Minibinder variants against an HD domain-containing protein

Target, an HD domain-containing protein: MDNEKLYEDMKPKEKFEVLWAESGLADRPGAENLWQQMVTLGFFEKPASIKHHSNHPGGLCEHSVCVAEAAMELCRTNHAFKKCHRNEVLAAALLHDYCKVGKYRDKGKGEYEYFDAGLVGHGEGSVIMAQQYIKLTAREIVAIRWHMGAYSGSQDWDTLSAVYDRYPEALCLHFADMIATHYDEVPF

Starting minibinder, 63 residues: MEGLSPEKQRRVRKAIVWLEEQRVFLKRIAEDSAGDPDPDSVNESDARETLASLATIVFRRIL

Backbone model:
């Protein structure tokens, strides 16, 4: 391994590759095909679509890395999350926004088919797309499905309580996503 | 707040609001779980610890 290159000095895609291996995703049947599909769909080149704030390539990948890093920090430092299955939280963090590769709309002459995320849901879309290539664990599925947490709509909050009682990974990912979105990704 | 740039001051104010929103959410989660075995201990203690951890992590990123 290249021990001289510190993780914090890596570019976002390089960090993503390290985390992909650490999560165990790299070893799953179908993982190479999923990786290639992510390359083809532009996962590593597209900006994050949460906010029209940054105009830098790779924002989606960078966001996913920031979420993964925040989730691991929560798992290390918070009693409620020390019991999390860390590799599965990590895998869920890397994939939770995968469906966003289809959110960009080329309304010009390039005509781009809109992924119908509204009918399926944001978290469900990422699970569905990933599972076309790999099997996700129940913890990963639930964490991705419910990562919007507080923003899922008030009718879902009763379900969220049951989710969090059984899957602390989902609550960990929810907070990691908010931390990354609002506090790690502010451009300079 | 004195000595902070205007940008950091704005981020601190937003973080305080966000943390209050998380407190309300965590309180609701703890209350829903309290219908089970022990309403006054584990869930509320976890909520307080989680909120403190969120504050620590967020302000470390801002400051």

The site on the target was mostly helical. Trp157, Tyr164, Leu171, Phe175, Met178, Ile179 and Tyr183 formed a largely hydrophobic surface, accompanied by polar residues including Glu73, Asn78, Lys83, Ser161, Asp165 and Asp184. The binder presented two helices joined by a loop. All structures and binding effects here were computed and would need confirming by experiment. Each round mutated the incumbent, the best design up to that point.

In round 1, the variant F25R, L54F, I57S showed a large predicted loss in affinity. In the starting binder, Phe25 on the first helix lay against target Trp157, Tyr164 and Phe175, among others. On the second helix, Leu54 met target Phe175, and Ile57 met Glu73, Leu74 and Ile179. The variant could not be placed reliably. A charge among aromatic rings, extra bulk and lost nonpolar surface were all plausible causes, but could not be separated.

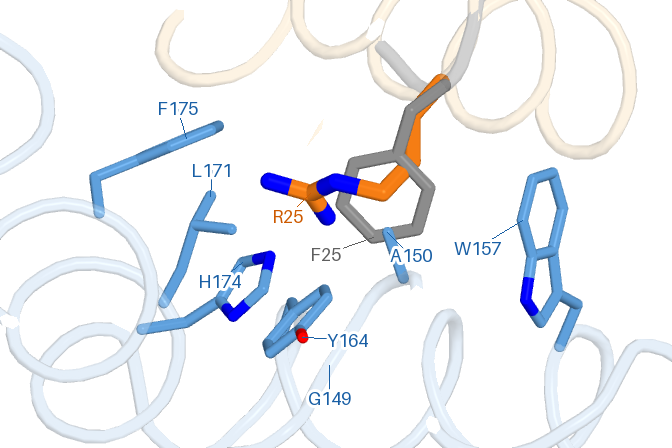
F25R laid onto the earlier design's pose, with the old side chain gray, the new one orange and target residues, including Trp157, Tyr164 and Phe175, blue. In every panel, a dashed line is a polar contact in that particular model; a bond that most other predictions lack is treated as absent in the text.

When V58D was introduced in round 2, predicted binding weakened sharply. Val58, on the binder's second helix, had rested against target Tyr183. No dependable model of the new complex emerged, but a carboxylate would probably be costly to bury in place of a small hydrophobic group.

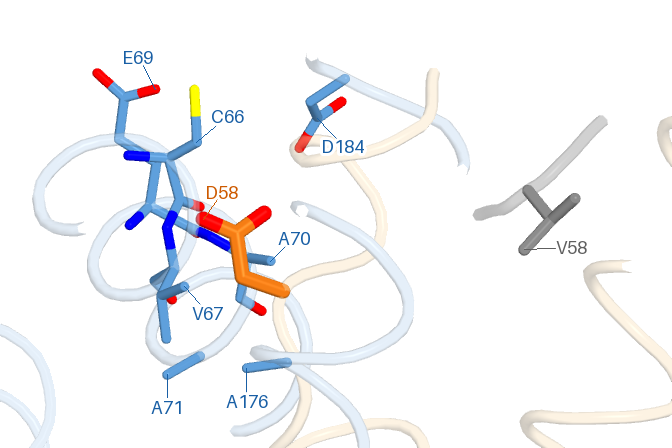
V58D laid onto the earlier design's pose, with target Glu69, Ala70, Ala176 and Asp184.

Round 3 left L54M with lower predicted affinity than the incumbent. Binder Leu54 had contacted target Phe175, and the variant's binding geometry was uncertain. Since methionine is also hydrophobic, the loss suggested that leucine's branched, less flexible shape mattered.

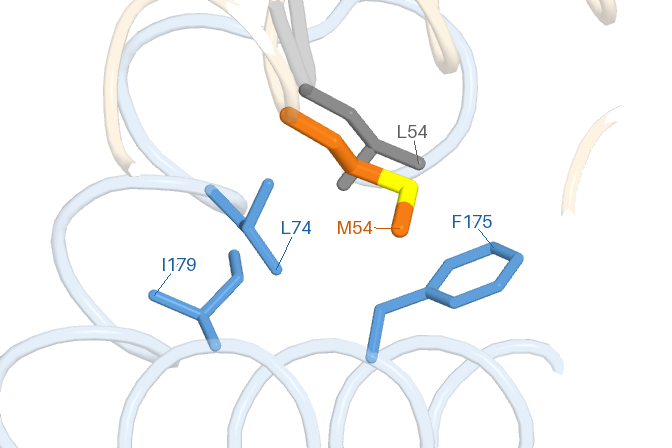
L54M with target Leu74, Phe175 and Ile179.

With R61K in round 4, recognition of the target was expected to deteriorate. Arg61, near the binder's C-terminus, had formed salt bridges with target Glu73 and Asp184 while lying against Ile179 and Tyr183. The variant gave no trustworthy pose. Lysine kept the charge, but probably could not span both acids as arginine's broad guanidinium group had.

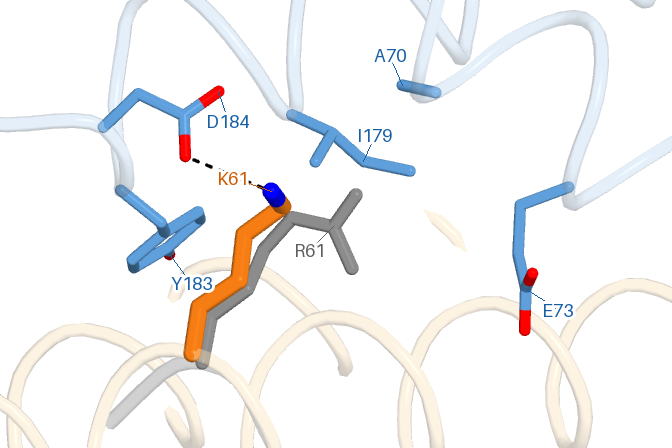
R61K with target Glu73, Ile179, Tyr183 and Asp184.

According to the round 5 prediction, S33N bound the target far better than the incumbent. Ser33, late in the binder's first helix, had hydrogen-bonded to target Ser161 and Asp165. Asn33 bonded to both the side chain and backbone of Ser161 and rested against Asp165. The binder's loop also gained hydrogen bonds, from the Asp40 backbone to target Lys83 and from Ser41 to target Asp165, although binder Arg28 lost its salt bridge with target Asp158. The longer amide may have anchored the helix so that the loop could engage. S33N was carried forward.

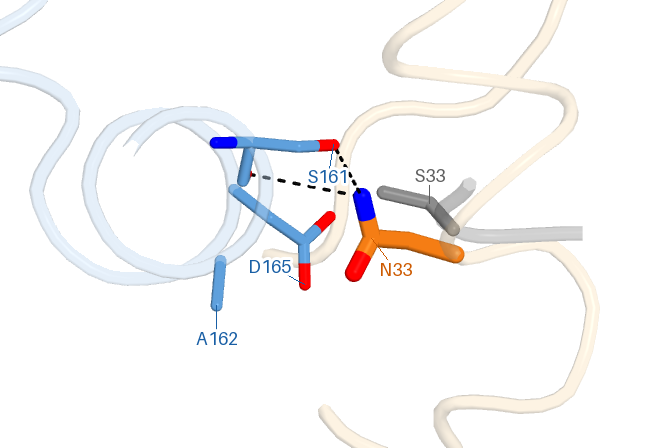
S33N with target Ser161, Ala162 and Asp165.

Relative to that incumbent, D40G in round 6 made the modelled interaction much weaker. Glycine preserved this loop position's backbone hydrogen bond to target Lys83 but lost the packing against it. Binder Asn33 also lost a bond to target Ser161, and binder Asp38 approached the like-charged target Asp165. Added flexibility may have unsettled the loop.

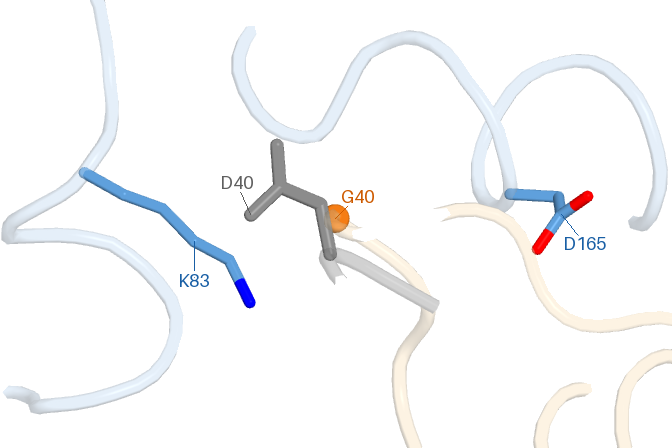
D40G with target Lys83 and Asp165.

Variant S41G, in round 7, came out with a loss in computed affinity. The hydrogen bond from binder Ser41 to target Asp165 gave way to backbone bonds with target Lys83 and Asp165. Again binder Asn33 lost a bond and Asp38 moved toward target Asp165, suggesting that the new backbone contacts did not repay the rearrangement.

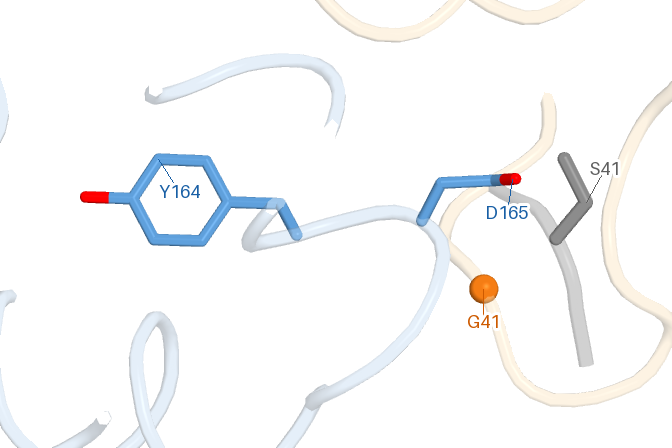
S41G with target Tyr164 and Asp165.

Once E49W was introduced in round 8, predicted binding fell steeply. Glu49, on the binder's second helix, had touched target His79 and bonded through its backbone to Asn78. Tryptophan touched both without that bond. Farther away, binder Phe25 lost contact with target Trp157 and His174, and binder Asn33 with the backbone of target Ser161, as though the bulky ring had shifted the whole binder.

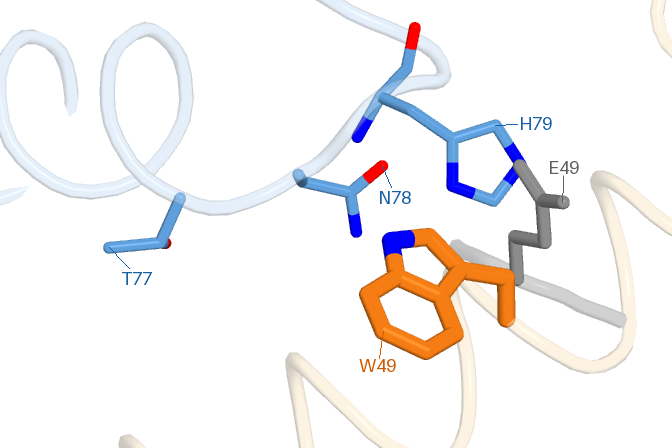
E49W with target Thr77, Asn78 and His79.

For E49R, in round 9, computed affinity was greatly diminished versus the incumbent. No reliable pose showed what became of the contacts with target Asn78 and His79. Both replacements of binder Glu49 were larger and removed its negative charge, so either property could have mattered.

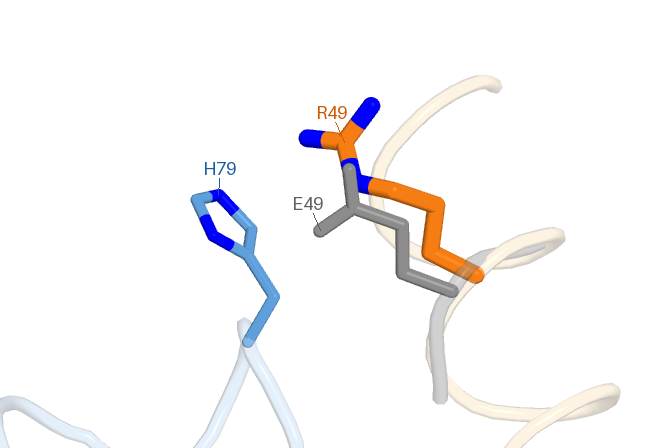
E49R with target His79.

With R11Y, K14L and V42N in round 10, recognition was predicted to deteriorate severely. On the binder's first helix, Arg11 had hydrogen-bonded to the backbone of target Tyr183, a residue Lys14 only grazed. In the loop, the Val42 backbone had bonded to target Asp165. The variant's placement was unresolved, and no single mutation could be blamed.

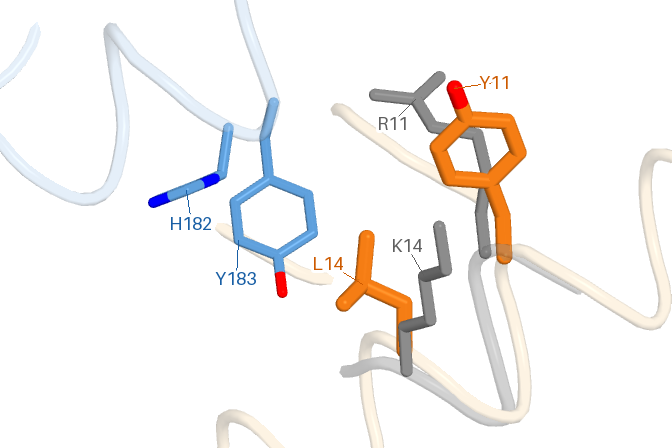
R11Y and K14L laid onto the earlier design's pose, with target His182 and Tyr183.

The round 11 prediction had K14N, V42M and V58L together binding far worse than the incumbent, again without a credible pose. Besides changing the peripheral Lys14 and the loop's Val42, this variant enlarged binder Val58 beside target Tyr183. Crowding there was possible, but V58L was not tested alone.

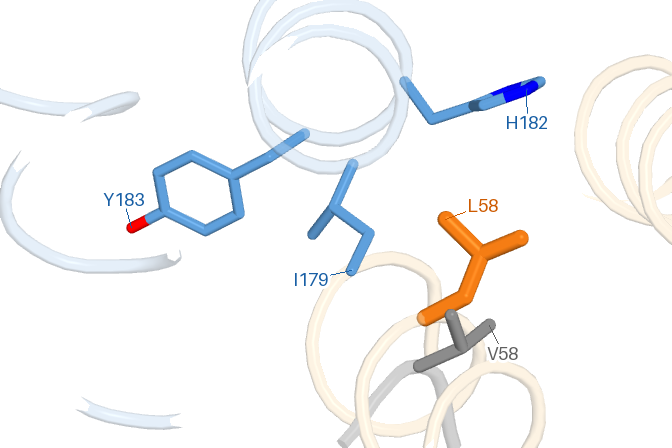
V58L with target Ile179, His182 and Tyr183.

Compared with the incumbent, V24A, D36N and S53A in round 12 made the modelled interaction stronger. Binder Asp36 had sat in the loop near the like charge of target Asp165, and neutral Asn36 hydrogen-bonded to it instead. On the second helix, Ala53 stayed against target Asn78 but gave up serine's hydrogen bond. Binder position 24 made no lasting contact either way. Relief of repulsion was an appealing explanation, though unproven, and all three mutations were kept.

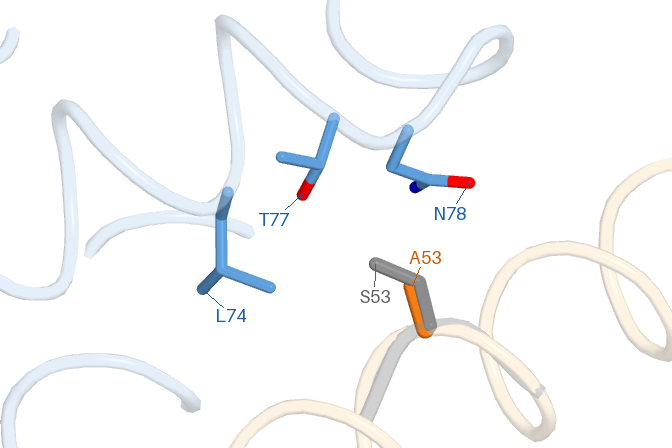
S53A with target Leu74, Thr77 and Asn78.

Variant I29Y, in round 13, returned a large loss in predicted affinity. Ile29, on the binder's first helix, had nestled against target Tyr164. The variant could not be positioned with confidence; a long, rigid phenol may simply not have fitted there.

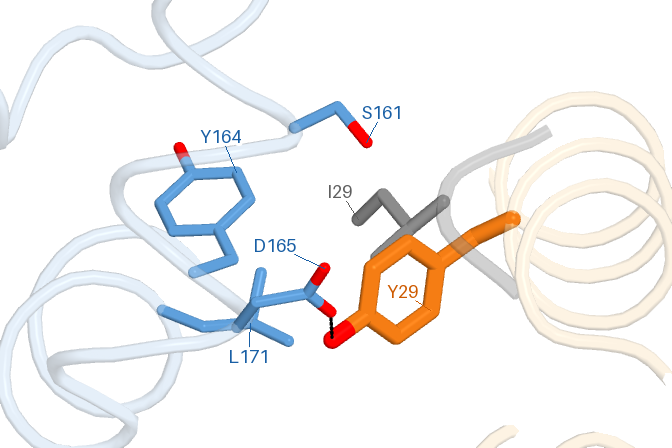
I29Y with target Ser161, Tyr164, Asp165 and Leu171.

When R10K, W18Y and V42F were introduced in round 14, predicted binding stayed about the same. Binder position 10 made no persistent contact. Trp18, on the first helix, had reached target Met178 and Tyr183, whereas the smaller tyrosine reached only Met178. In the loop, Phe42 added packing against target Asp165 and Leu171. A gain and a loss may have cancelled, and the incumbent stood.

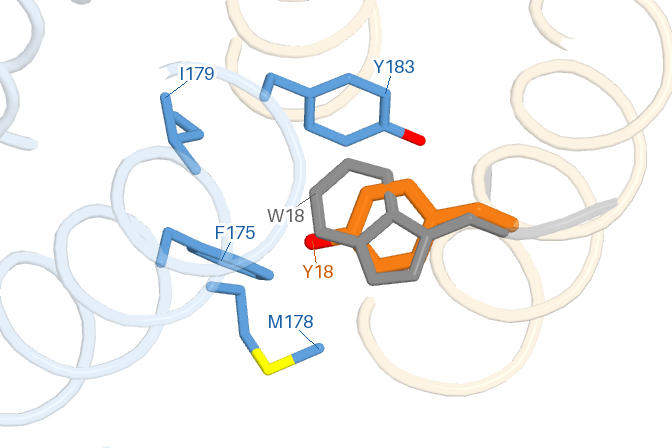
W18Y with target Phe175, Met178, Ile179 and Tyr183.

For V42F alone, in round 15, computed affinity improved over the incumbent. Binder Phe42 kept the backbone hydrogen bond to target Asp165 and added contact with Leu171, although binder Glu49 and Thr50 lost contacts with target His79 and Phe81, respectively. The ring apparently covered hydrophobic surface beyond valine's reach. This also implied a cost from the other round 14 mutations, more likely W18Y. V42F was carried forward.

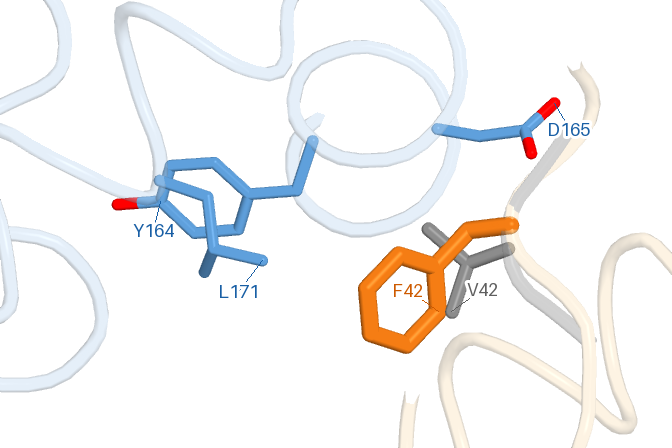
V42F with target Tyr164, Asp165 and Leu171.

With D40E in round 16, recognition was expected to continue essentially unaltered. Binder Glu40 retained the backbone bond to target Lys83 and formed a salt bridge with it. The extra pairing brought no clear benefit, perhaps because water competes well for such charges. Asp40 stayed.

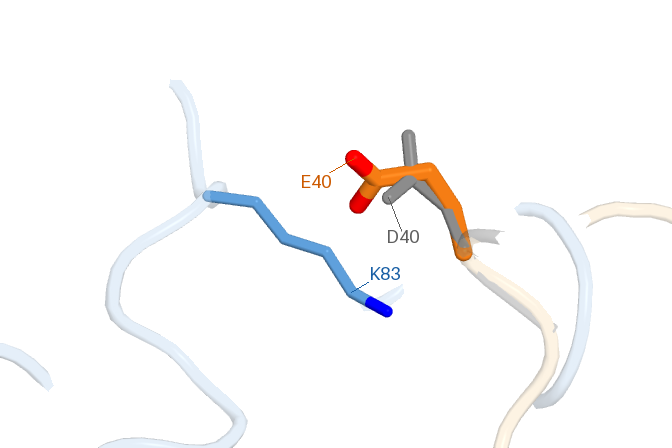
D40E with target Lys83.

By the round 17 prediction, L54K bound far worse than the incumbent. No convincing pose was found, but lysine would presumably bring an unpaired charge to where binder Leu54 had met target Phe175. That fitted the smaller loss with methionine, which had at least remained nonpolar.

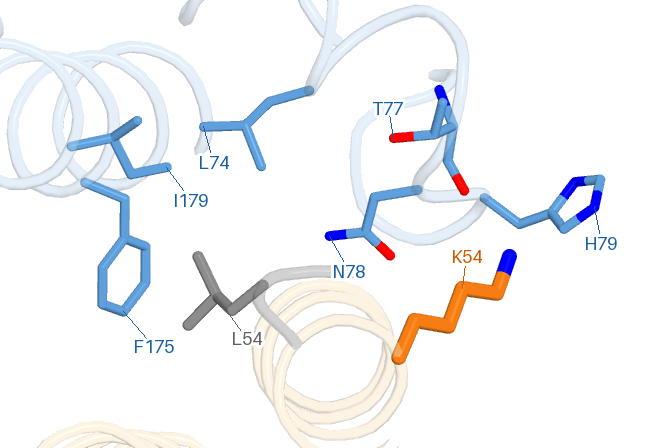
L54K laid onto the earlier design's pose, with target Leu74, Asn78, Phe175 and Ile179.

Relative to the incumbent, F25L in round 18 made the modelled interaction neither clearly stronger nor weaker. Binder Leu25 still met target Trp157 and Phe175 but no longer reached Tyr164, Leu171 or His174. Binder Ile29 picked up target Leu171, and binder Asp32 bonded to target Ser161, which may have compensated. Phe25 was retained.

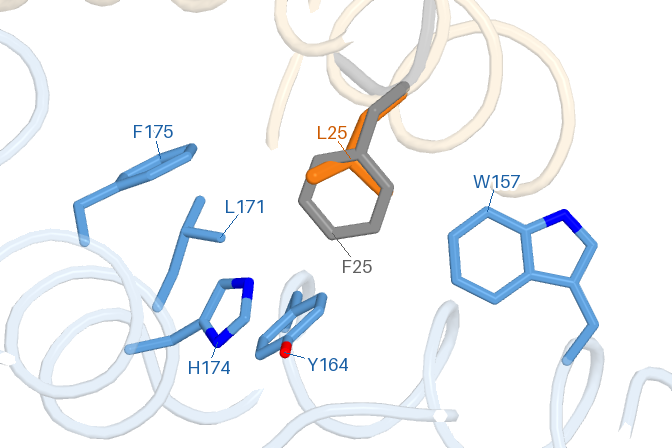
F25L with target Trp157, Tyr164, Leu171, His174 and Phe175.

The best design was the round 15 variant, carrying V24A, S33N, D36N, V42F and S53A. It was predicted to bind far better than the start, with a confidently modelled interface.

Final sequence: MEGLSPEKQRRVRKAIVWLEEQRAFLKRIAEDNAGNPDPDSFNESDARETLAALATIVFRRIL

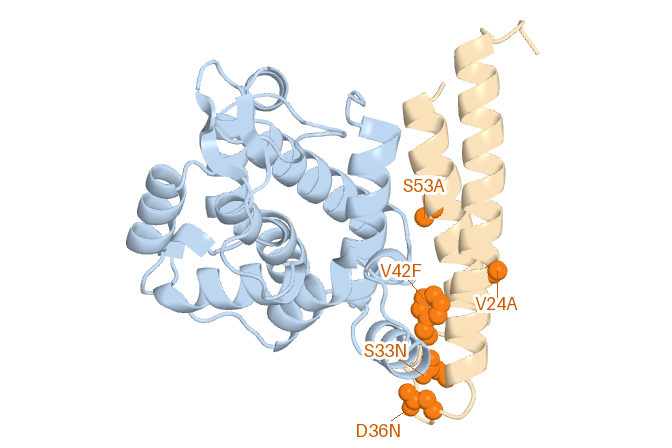
The whole final complex, with the target pale blue, the binder pale orange and side chains that differ from the start as orange spheres.

Overall, the predictions favored closely fitted hydrophobic side chains on the binder's helices: Trp18 against target Met178, phenylalanine or leucine at 25 against Trp157 and Phe175, Ile29 against Tyr164, Leu54 against Phe175, and Val58 against Tyr183. Binder Ile57 also covered target Leu74 and Ile179, though it was never varied alone. Arginine was preferred to lysine at binder position 61, between target Glu73 and Asp184.

Around the binder's loop, they favored Asn33 for hydrogen bonding to target Ser161, Phe42 for reaching target Leu171 and, less certainly, neutral Asn36 beside target Asp165. Either acidic residue served at position 40. They disfavored charge at binder positions 54 and 58, methionine at 54, tyrosine at 29, glycine at 40 or 41, and tryptophan or arginine in place of Glu49.